# Side-chain replacements in a minibinder designed against an Ancylomarina DUF6438 protein

The target was a DUF6438 domain-containing protein from Ancylomarina.

Target sequence: MKAIGILVAILLISCSAYQKAEYSQQSNLITLIKSRCRGKCPVYELNINTEGEALYHGISNVTHKGLFKFKLSKVELDKLQELFIELKFQEIKLQQKTKYRDVPYTTLKYKGKSHYYRSSWNSSPFKGIVEKLDELIQENVSTSNKKKHHKLTSMLLNE

Starting binder sequence: SLIEKILKILKKFPDEIVEIINFVSEDIADRLSPEDFEILKEYLKEHSGDGDDEQVYKKLIESLREAFAEKQ

A model of the two together, with the target as the first chain:
Amino acid sequence: MKAIGILVAILLISCSAYQKAEYSQQSNLITLIKSRCRGKCPVYELNINTEGEALYHGISNVTHKGLFKFKLSKVELDKLQELFIELKFQEIKLQQKTKYRDVPYTTLKYKGKSHYYRSSWNSSPFKGIVEKLDELIQENVSTSNKKKHHKLTSMLLNE
Amino acid sequence: SLIEKILKILKKFPDEIVEIINFVSEDIADRLSPEDFEILKEYLKEHSGDGDDEQVYKKLIESLREAFAEKQ
């Protein structure tokens, strides 16, 4: 028996949760970029605006590839900003070094100030912030809508 | 054909374009020919808006390109 479910109803359920996470680039607050390398390093970009709207772009060697929207609560965003404030992020001055094209780099931006450094810098003053951002990605970027996945599989692959 | 089904679904559910393209990139990119990728890319370019929508569409195209390159 072929269960041709009501496609609109299932998509609408998933869509309503997804659509509430709109993103506006004009008020960008935080950017995290992990650059390409010669090997298999994670490549992704996360942007968070002043409203807590987040846009994650998983590009390569990441658990979830694609474009994902989510939203931080005001409390979550405030706690995240506190990490930048406690670090005195705007006042940090990094020594600029010659860029090697074969190694991964991290860009971290907050309120217009950017820091660019090698991802392998284990004693980076930014380590705690990057770990928190990675945690937020893991917690909020889930493609596990099993009904939606099954629906798209059925519609496109006739399964 | 598979590309025709993808385009039909994109046209029918325009509010779901991000989720549909994520699914294509993650789950069915290995079943698409280079010609299919070009058709899908041109569709996304033609249906991109301006401002924030344009940026979202550019990232969707990049995701498709990366998924196709990984299958080479």
């Amino acid at each position: 028996m072929k269960a041709i479910g009501i496609l609109v109803a299932i998509l609408l359920i998933s869509c309503s949760a997804y659509q509430k996470a709109e993103y506006s680039q004009q008020s960008n607050l935080i950017t995290l970029i992990k650059s390409r390398c010669r090997g298999k390093c994670p490549v992704y970009e996360l942007n968070i605006n002043t409203e807590g709207e987040a846009l994650y772009h998983g590009i390569s060697n990441v658990t979830h590839k694609g474009l994902f929207k989510f939203k931080l609560s005001k409390v979550e965003l405030d706690k995240l900003q506190e990490l930048f404030i406690e670090l005195k992020f705007q006042e940090i001055k990094l020594q600029q070094k010659t860029k090697y094209r074969d190694v991964p780099y991290t860009t971290l931006k907050y309120k217009g100030k950017s820091h660019y450094y090698r991802s392998s810098w284990n004693s980076s003053p930014f380590k705690g912030i990057v770990e928190k951002l990675d945690e937020l990605i893991q917690e909020n970027v889930s493609t596990s809508n099993k009904k939606k996945h099954h629906k798209l599989t059925s519609m496109l692959l006739n399964e | 054909s598979l590309i025709e089904k993808i385009l039909k679904i994109l046209k029918k559910f325009p509010d779901e374009i991000v989720e549909i393209i994520n699914f294509v990139s993650e789950d069915i990119a290995d079943r698409l020919s280079p010609e299919d990728f070009e058709i899908l890319k041109e569709y996304l370019k033609e249906h991109s808006g301006d401002g924030d929508d344009e940026q979202v569409y550019k990232k969707l195209i990049e995701s498709l390109r990366e998924a196709f390159a990984e299958k080479q």

All structures and outcomes were computed rather than measured, each effect being inferred by comparing predicted interfaces.

(1) The p.Asp27Asn variant was predicted to associate with the target about as readily as the incumbent, at this stage the starting design. The starting binder could not be placed reliably on the target, and Asn27, in the binder's second helix, only grazed target His149. Removing this negative charge offered no evident advantage, and the replacement was not kept.

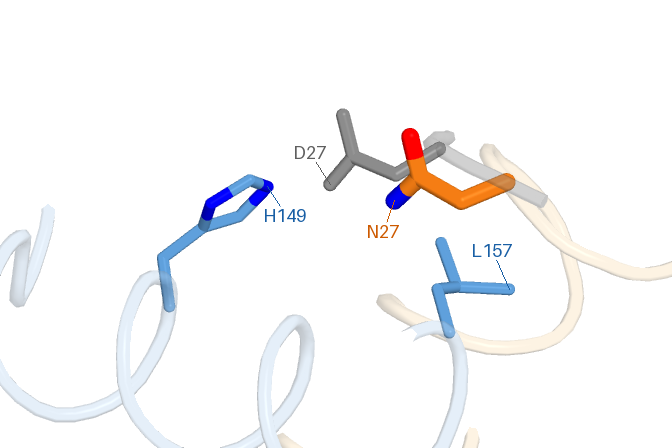
Close-up of p.Asp27Asn with target His149 and Leu157, the old side chain in gray, the new in orange and target residues in blue. The close-ups each come from a single predicted structure, whose polar contacts are dashed; only those that persist from model to model count as bonds in the text.

(2) For p.Glu19Arg, the predicted result was poorer binding. The replacement reversed a charge in the second helix, but the binder's placement was uncertain both before and after, so no contact could explain the decline. Glu19 was retained.

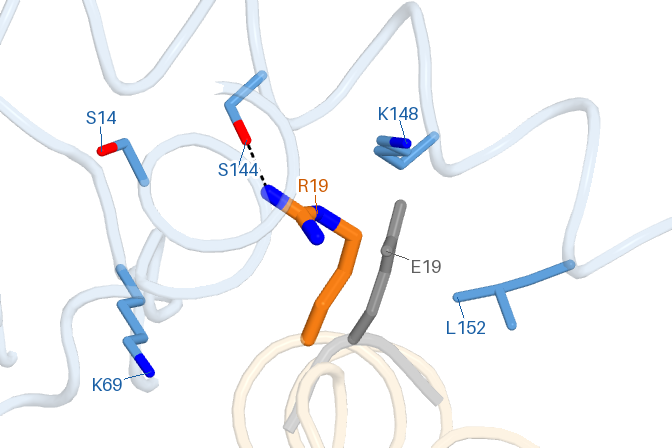
Close-up of p.Glu19Arg with target residues including Lys69, Lys148 and Leu152.

(3) With p.Ile28Leu, p.Lys59Ala and p.Glu66Gln together, the modelled strength of binding shrank. The first replacement reshaped a hydrophobic side chain in the second helix, while the others removed charges from the fourth. No dependable binding arrangement emerged, and the loss could not be assigned to any one change. All three were discarded.

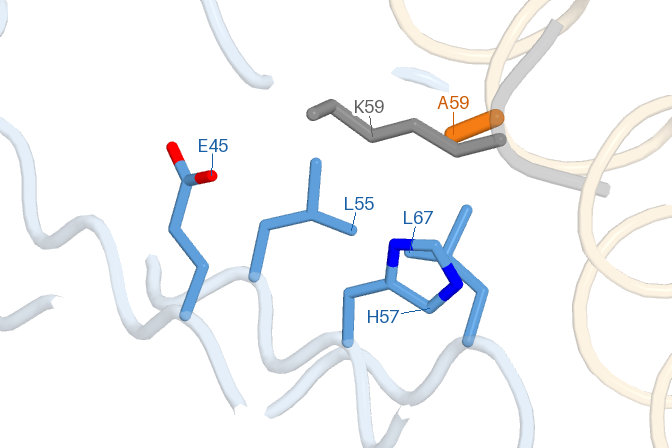
Close-up of p.Lys59Ala with target Glu45, Leu55, His57 and Leu67.

(4) The p.Asp15Ile variant was expected to associate less readily than the incumbent. It put a hydrophobic side chain in place of an acidic one in the loop preceding the second helix. Aspartate often stabilizes the start of a helix, which may have mattered, but neither complex was defined well enough to tell. The starting design remained the incumbent.

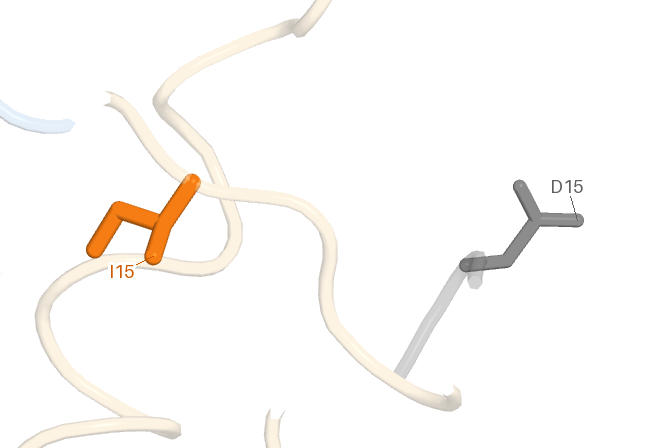
Close-up of p.Asp15Ile, with the old binder laid onto the new pose and no target residue near enough to be drawn.

(5) The computed outcome of p.Ser63His was greatly improved binding. With serine at this fourth-helix position, the binder had lacked a settled place on the target. His63 formed a hydrogen bond to His57, on a target strand, and rested against target Lys65 and Gly66 in the adjoining loop. Histidine reaches further than serine and combines a flat ring with polar nitrogens, which probably allowed it to anchor the helix on this partly polar surface. The variant became the incumbent.

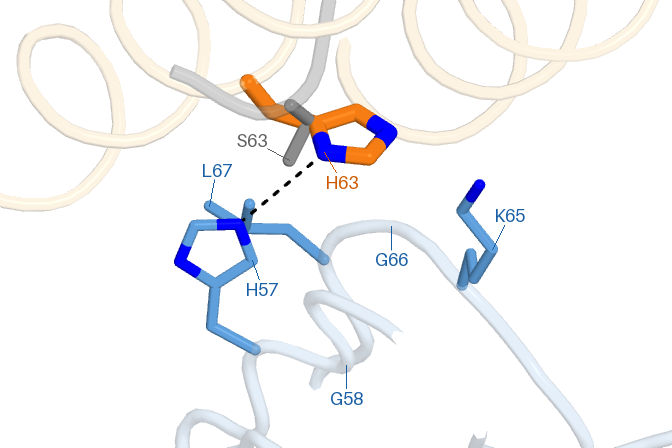
Close-up of p.Ser63His with target His57, Gly58, Lys65, Gly66 and Leu67.

(6) For the p.Phe23Val variant, the predicted strength of binding fell sharply. Phe23, in the second helix, had lain against His149, Leu152, Thr153 and Leu156 of a target helix, and the smaller valine no longer reached Leu156. Binder Phe13 also left target Met155, while binder Asp52 and Asp53 lost their bonds to target Lys69 and Ser24. New contacts, including a hydrogen bond from binder Asp27 to target Thr153, apparently did not compensate. In this background the ring seemed to help seat the binder, and the incumbent was unchanged.

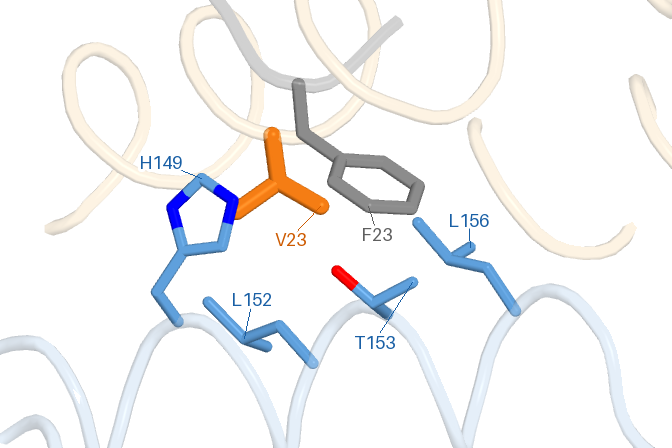
Close-up of p.Phe23Val with target His149, Leu152, Thr153 and Leu156.

(7) The variant combining p.Ile28Leu and p.Glu66Leu was predicted to associate more readily than the incumbent. Binder Ile28 had contacted target Leu157, whereas leucine, which branches further from the backbone, engaged Leu156 as well. Binder Glu66 gave up a salt bridge to target Arg36, and its successor merely brushed target Ile59. The links from binder Asp52 and Asp53 to target Lys69 and Ser24 were also lost. Wider hydrophobic coverage plausibly outweighed these losses, although neither replacement was tested alone. Both were carried forward.

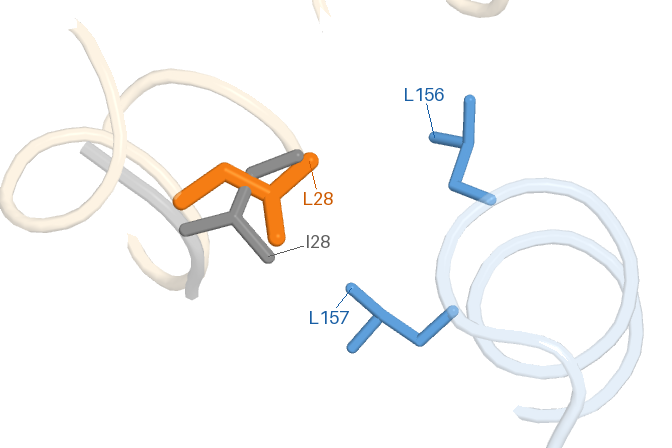
Close-up of p.Ile28Leu with target Leu156 and Leu157.

(8) For p.Lys5Arg, p.Phe23Val and p.Glu62Ser together, the prediction was improved binding. In the first helix, Arg5 lay along target Leu156 and Asn158, which lysine had scarcely reached. In the fourth, Ser62 relinquished a marginal contact with target His57. Val23 now kept all the target partners of phenylalanine, including Leu156. Binder Ile20 also met target Leu152, and binder Asp52 and Asp53 returned to target Lys69 and Ser24. The contrast with variant 6 suggested that valine's fit depended on its surroundings, perhaps on Leu28 or Arg5, though no single replacement could be credited. All three entered the incumbent.

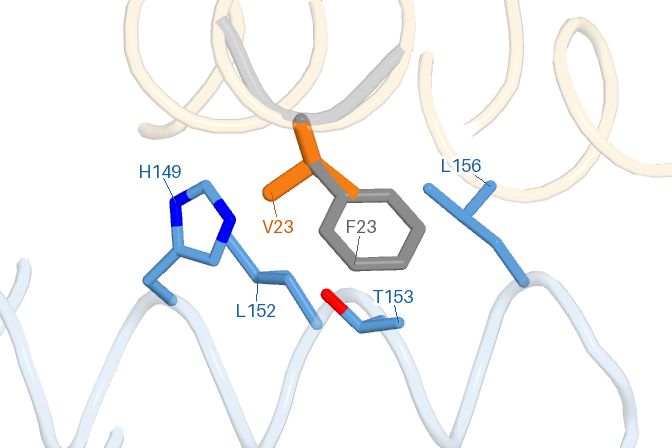
Close-up of p.Phe23Val with target His149, Leu152, Thr153 and Leu156, the old binder laid onto the new pose.

(9) With p.Ile21Ala, the computed strength of binding shrank greatly. Neither residue at this second-helix position made lasting contact with the target, yet binder Arg5 lost target Leu156, and binder His63 lost its hydrogen bond to the backbone of target Gly66. Isoleucine may have supported the binder's own core, holding separate helices in position for the interface. Ile21 was retained.

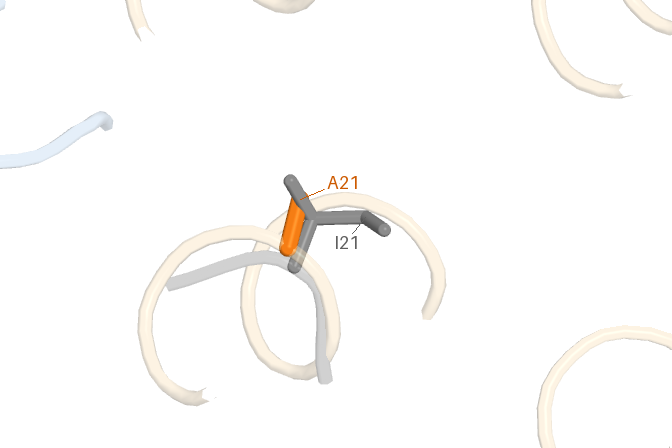
Close-up of p.Ile21Ala, with no target residue near enough to be drawn.

(10) The variant carrying p.Val18Leu and p.Ser25His, both in the second helix, was expected to associate far less readily than the incumbent. Leu18 extended valine's contact with target Leu67 to Lys69, while position 25 stayed clear of the target. Binder Glu26, Asp52 and Asp53 lost target Lys65, Lys69 and Ser24, respectively, although binder Arg31 and Leu66 gained target Leu157 and Ile59. The added bulk appeared to shift the interface, but the two effects could not be separated here. Neither replacement was kept.

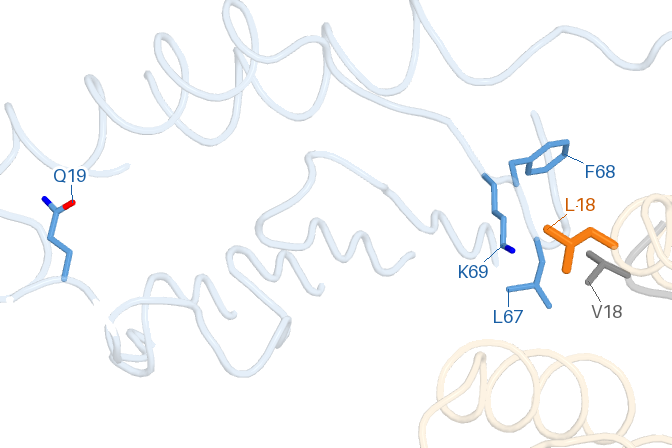
Close-up of p.Val18Leu with target Gln19, Leu67, Phe68 and Lys69.

(11) For p.Ser25His alone, the modelled result was much poorer binding. Binder Ser25 had no regular partner on the target, but with histidine the complex could no longer be placed reliably. This replacement could therefore have accounted for the preceding loss. A bulky ring may have crowded the binder's helices, though the contacts did not establish a cause. Ser25 was kept.

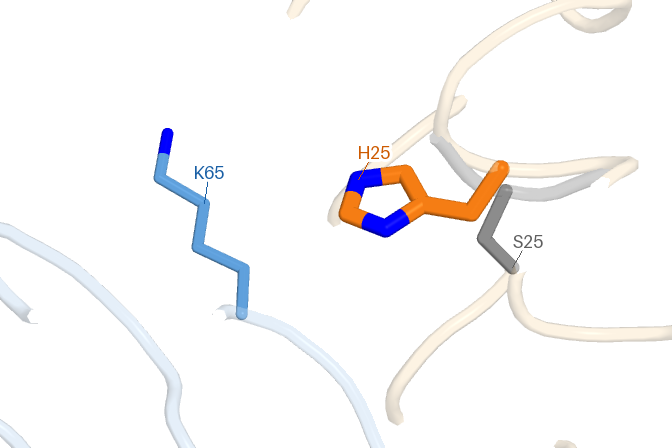
Close-up of p.Ser25His with target Lys65.

(12) With p.Asp52Gly and p.Lys59Ala, the predicted strength of binding dropped steeply. Glycine removed the salt bridge between the binder's loop and target Lys69. In the fourth helix, Lys59 had paired its charge with target Glu45 and laid its hydrocarbon stem against target Leu55 and Leu67; alanine preserved only the Leu55 contact. Nearby contacts were also rearranged. Because variant 7 had advanced without the Asp52 bridge, the lysine was plausibly the greater loss, although glycine may also have loosened the loop. The incumbent stood.

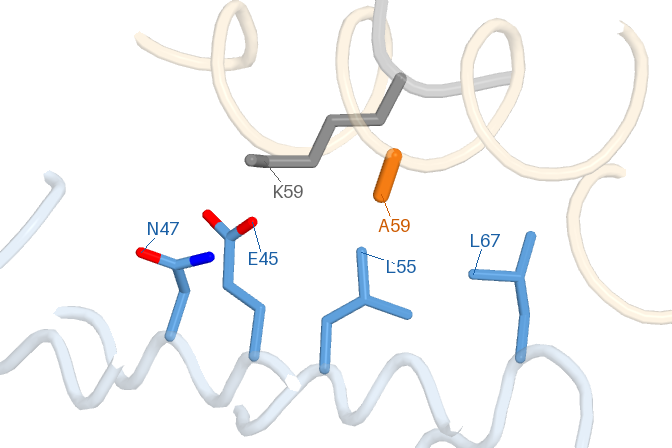
Close-up of p.Lys59Ala with target Glu45, Asn47, Leu55 and Leu67.

(13) The variant with p.Ile6Val, p.Ile21Ala and p.Asp36Glu was predicted to associate far less readily than the incumbent. Val6, in the first helix, maintained isoleucine's contact with target Leu156, and neither position 21 nor position 36, in the third helix, engaged the target. Binder Arg5 and Arg31 gained target Glu159 and Leu157, but binder His63 again lost its bond to the backbone of target Gly66. The resemblance to variant 9 pointed to Ala21 as the likely cause. None of the replacements was adopted.

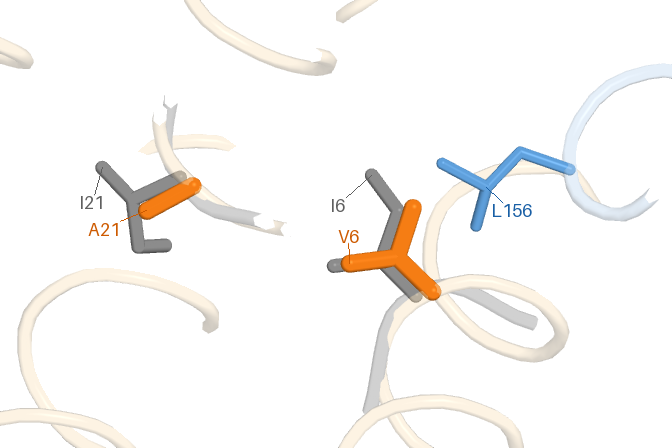
Close-up of p.Ile6Val and p.Ile21Ala with target Leu156.

(14) For p.Ile6Val alone, the computed outcome was essentially unaffected binding. The shorter side chain still met target Leu156, and binder Val56 gained a contact with target Leu55. Either branched hydrophobic residue seemed adequate here, which strengthened the case against Ala21 in the preceding variant. The incumbent kept Ile6.

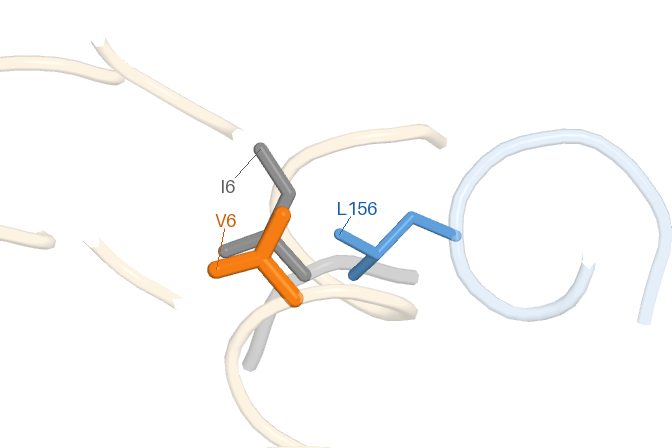
Close-up of p.Ile6Val with target Leu156.

(15) For the p.Gln55Asn variant, the expected strength of binding declined. Gln55, in the binder's fourth helix, had rested against target Gln25, whereas asparagine only skimmed target Tyr23, Gln25 and Leu55. Binder Glu70 also lost its salt bridge to target Lys65, though binder Arg31 gained target Leu157. Since both side chains end in an amide, the loss of reach was the likelier explanation. Gln55 was retained.

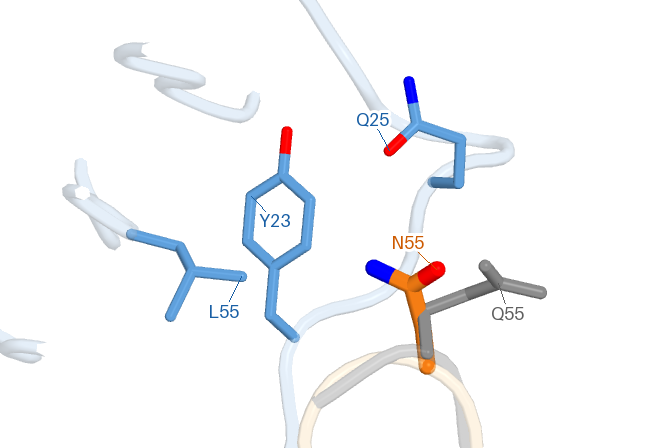
Close-up of p.Gln55Asn with target Tyr23, Gln25 and Leu55.

(16) The variant combining p.Phe13Leu, p.Glu16Asp and p.Ile20Met was predicted to associate much less readily than the incumbent. Phe13 and Glu16, in the binder's first loop, had contacted target Met155 and formed a salt bridge with target Lys148, respectively, while binder Ile20 had met target Leu152. After the replacements, no credible placement remained. Each preserved the general chemistry but altered length or shape, suggesting a demand for close fit that could not be traced to one position. All were discarded.

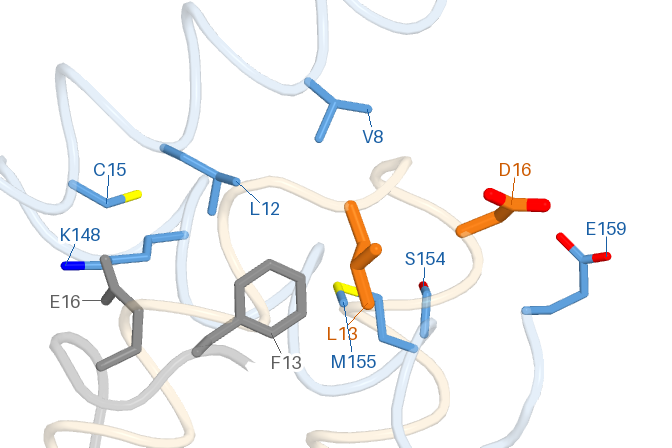
Close-up of p.Phe13Leu and p.Glu16Asp with target residues including Lys148 and Met155, the variant laid onto the earlier design's pose.

(17) For p.Lys59Thr with p.His63Asn, the modelled result was far poorer binding. Binder His63 had hydrogen-bonded to target His57 and the Gly66 backbone, its ring also meeting target Lys65 and Leu67, while binder Lys59 had paired with target Glu45. The variant had no well-defined position on the target. Threonine lacks lysine's reach and charge, and asparagine lacks histidine's ring, so either change could have undone the fourth helix's hold. Neither was carried forward.

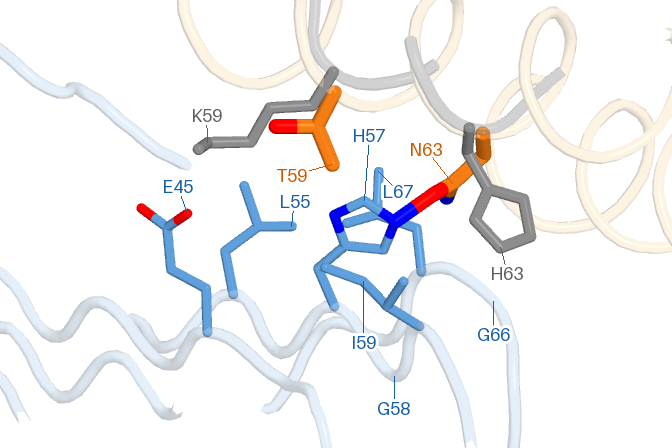
Close-up of p.His63Asn and p.Lys59Thr with target residues including Glu45, Leu55, His57, Gly66 and Leu67.

(18) With p.Phe13Met and p.Val18Leu, the predicted strength of binding shrank. Binder Met13 added target Leu152 to the existing Met155 contact, and binder Leu18 again reached target Lys69 as well as Leu67. However, binder Asp53 lost target Ser24 and the Gln25 backbone, and binder Gln55 lost target Gln25. Local gains seemed to come at the expense of this polar edge, though neither replacement was isolated. The incumbent was unchanged.

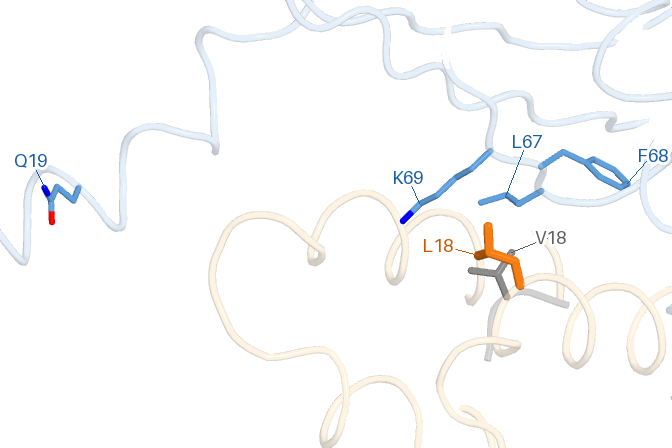
Close-up of p.Val18Leu with target Gln19, Leu67, Phe68 and Lys69.

The best design overall was variant 8, which carried p.Lys5Arg, p.Phe23Val, p.Ile28Leu, p.Glu62Ser, p.Ser63His and p.Glu66Leu. It had a confidently modelled interface and was predicted to bind far better than the starting design.

Final binder sequence: SLIERILKILKKFPDEIVEIINVVSEDLADRLSPEDFEILKEYLKEHSGDGDDEQVYKKLISHLRLAFAEKQ

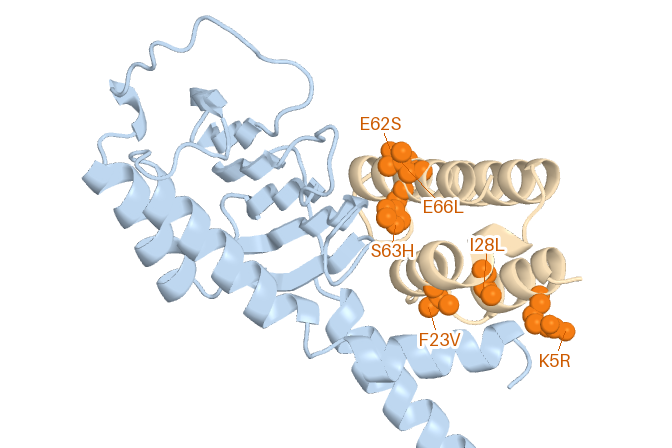
The whole final complex, with the target in pale blue, the binder in pale orange and side chains differing from the start as orange spheres.

The predictions favored a binder that held two regions of this target. At the strands and adjoining loop, the best-supported choice was histidine at binder position 63, offering a ring and hydrogen bonds to target His57 and Gly66. Beside it, the long, positive Lys59 suited target Glu45, Leu55 and Leu67. On the target helix, Leu152, Met155, Leu156 and Leu157 were matched by hydrophobic binder residues: isoleucine or valine at 6, Ile9, Phe13, Ile20, Leu28 and, in the final background, Val23. Binder Arg5 flanked this patch, and binder Asp27 hydrogen-bonded to target His149 and Thr153. At the margins, acidic binder residues 16, 52 and 70 complemented target Lys148, Lys69 and Lys65, and glutamine at binder position 55 was preferred for reaching target Gln25.

The predictions disfavored shrinking binder Ile21 or placing histidine at binder position 25, although neither site bore steadily on the target. They also went against every combination that shortened Lys59 or enlarged Val18, and against reshaping Phe13, Glu16 and Ile20 together. Added contacts alone were not enough, and the favored designs appeared to be those that kept both regions of the target engaged at once.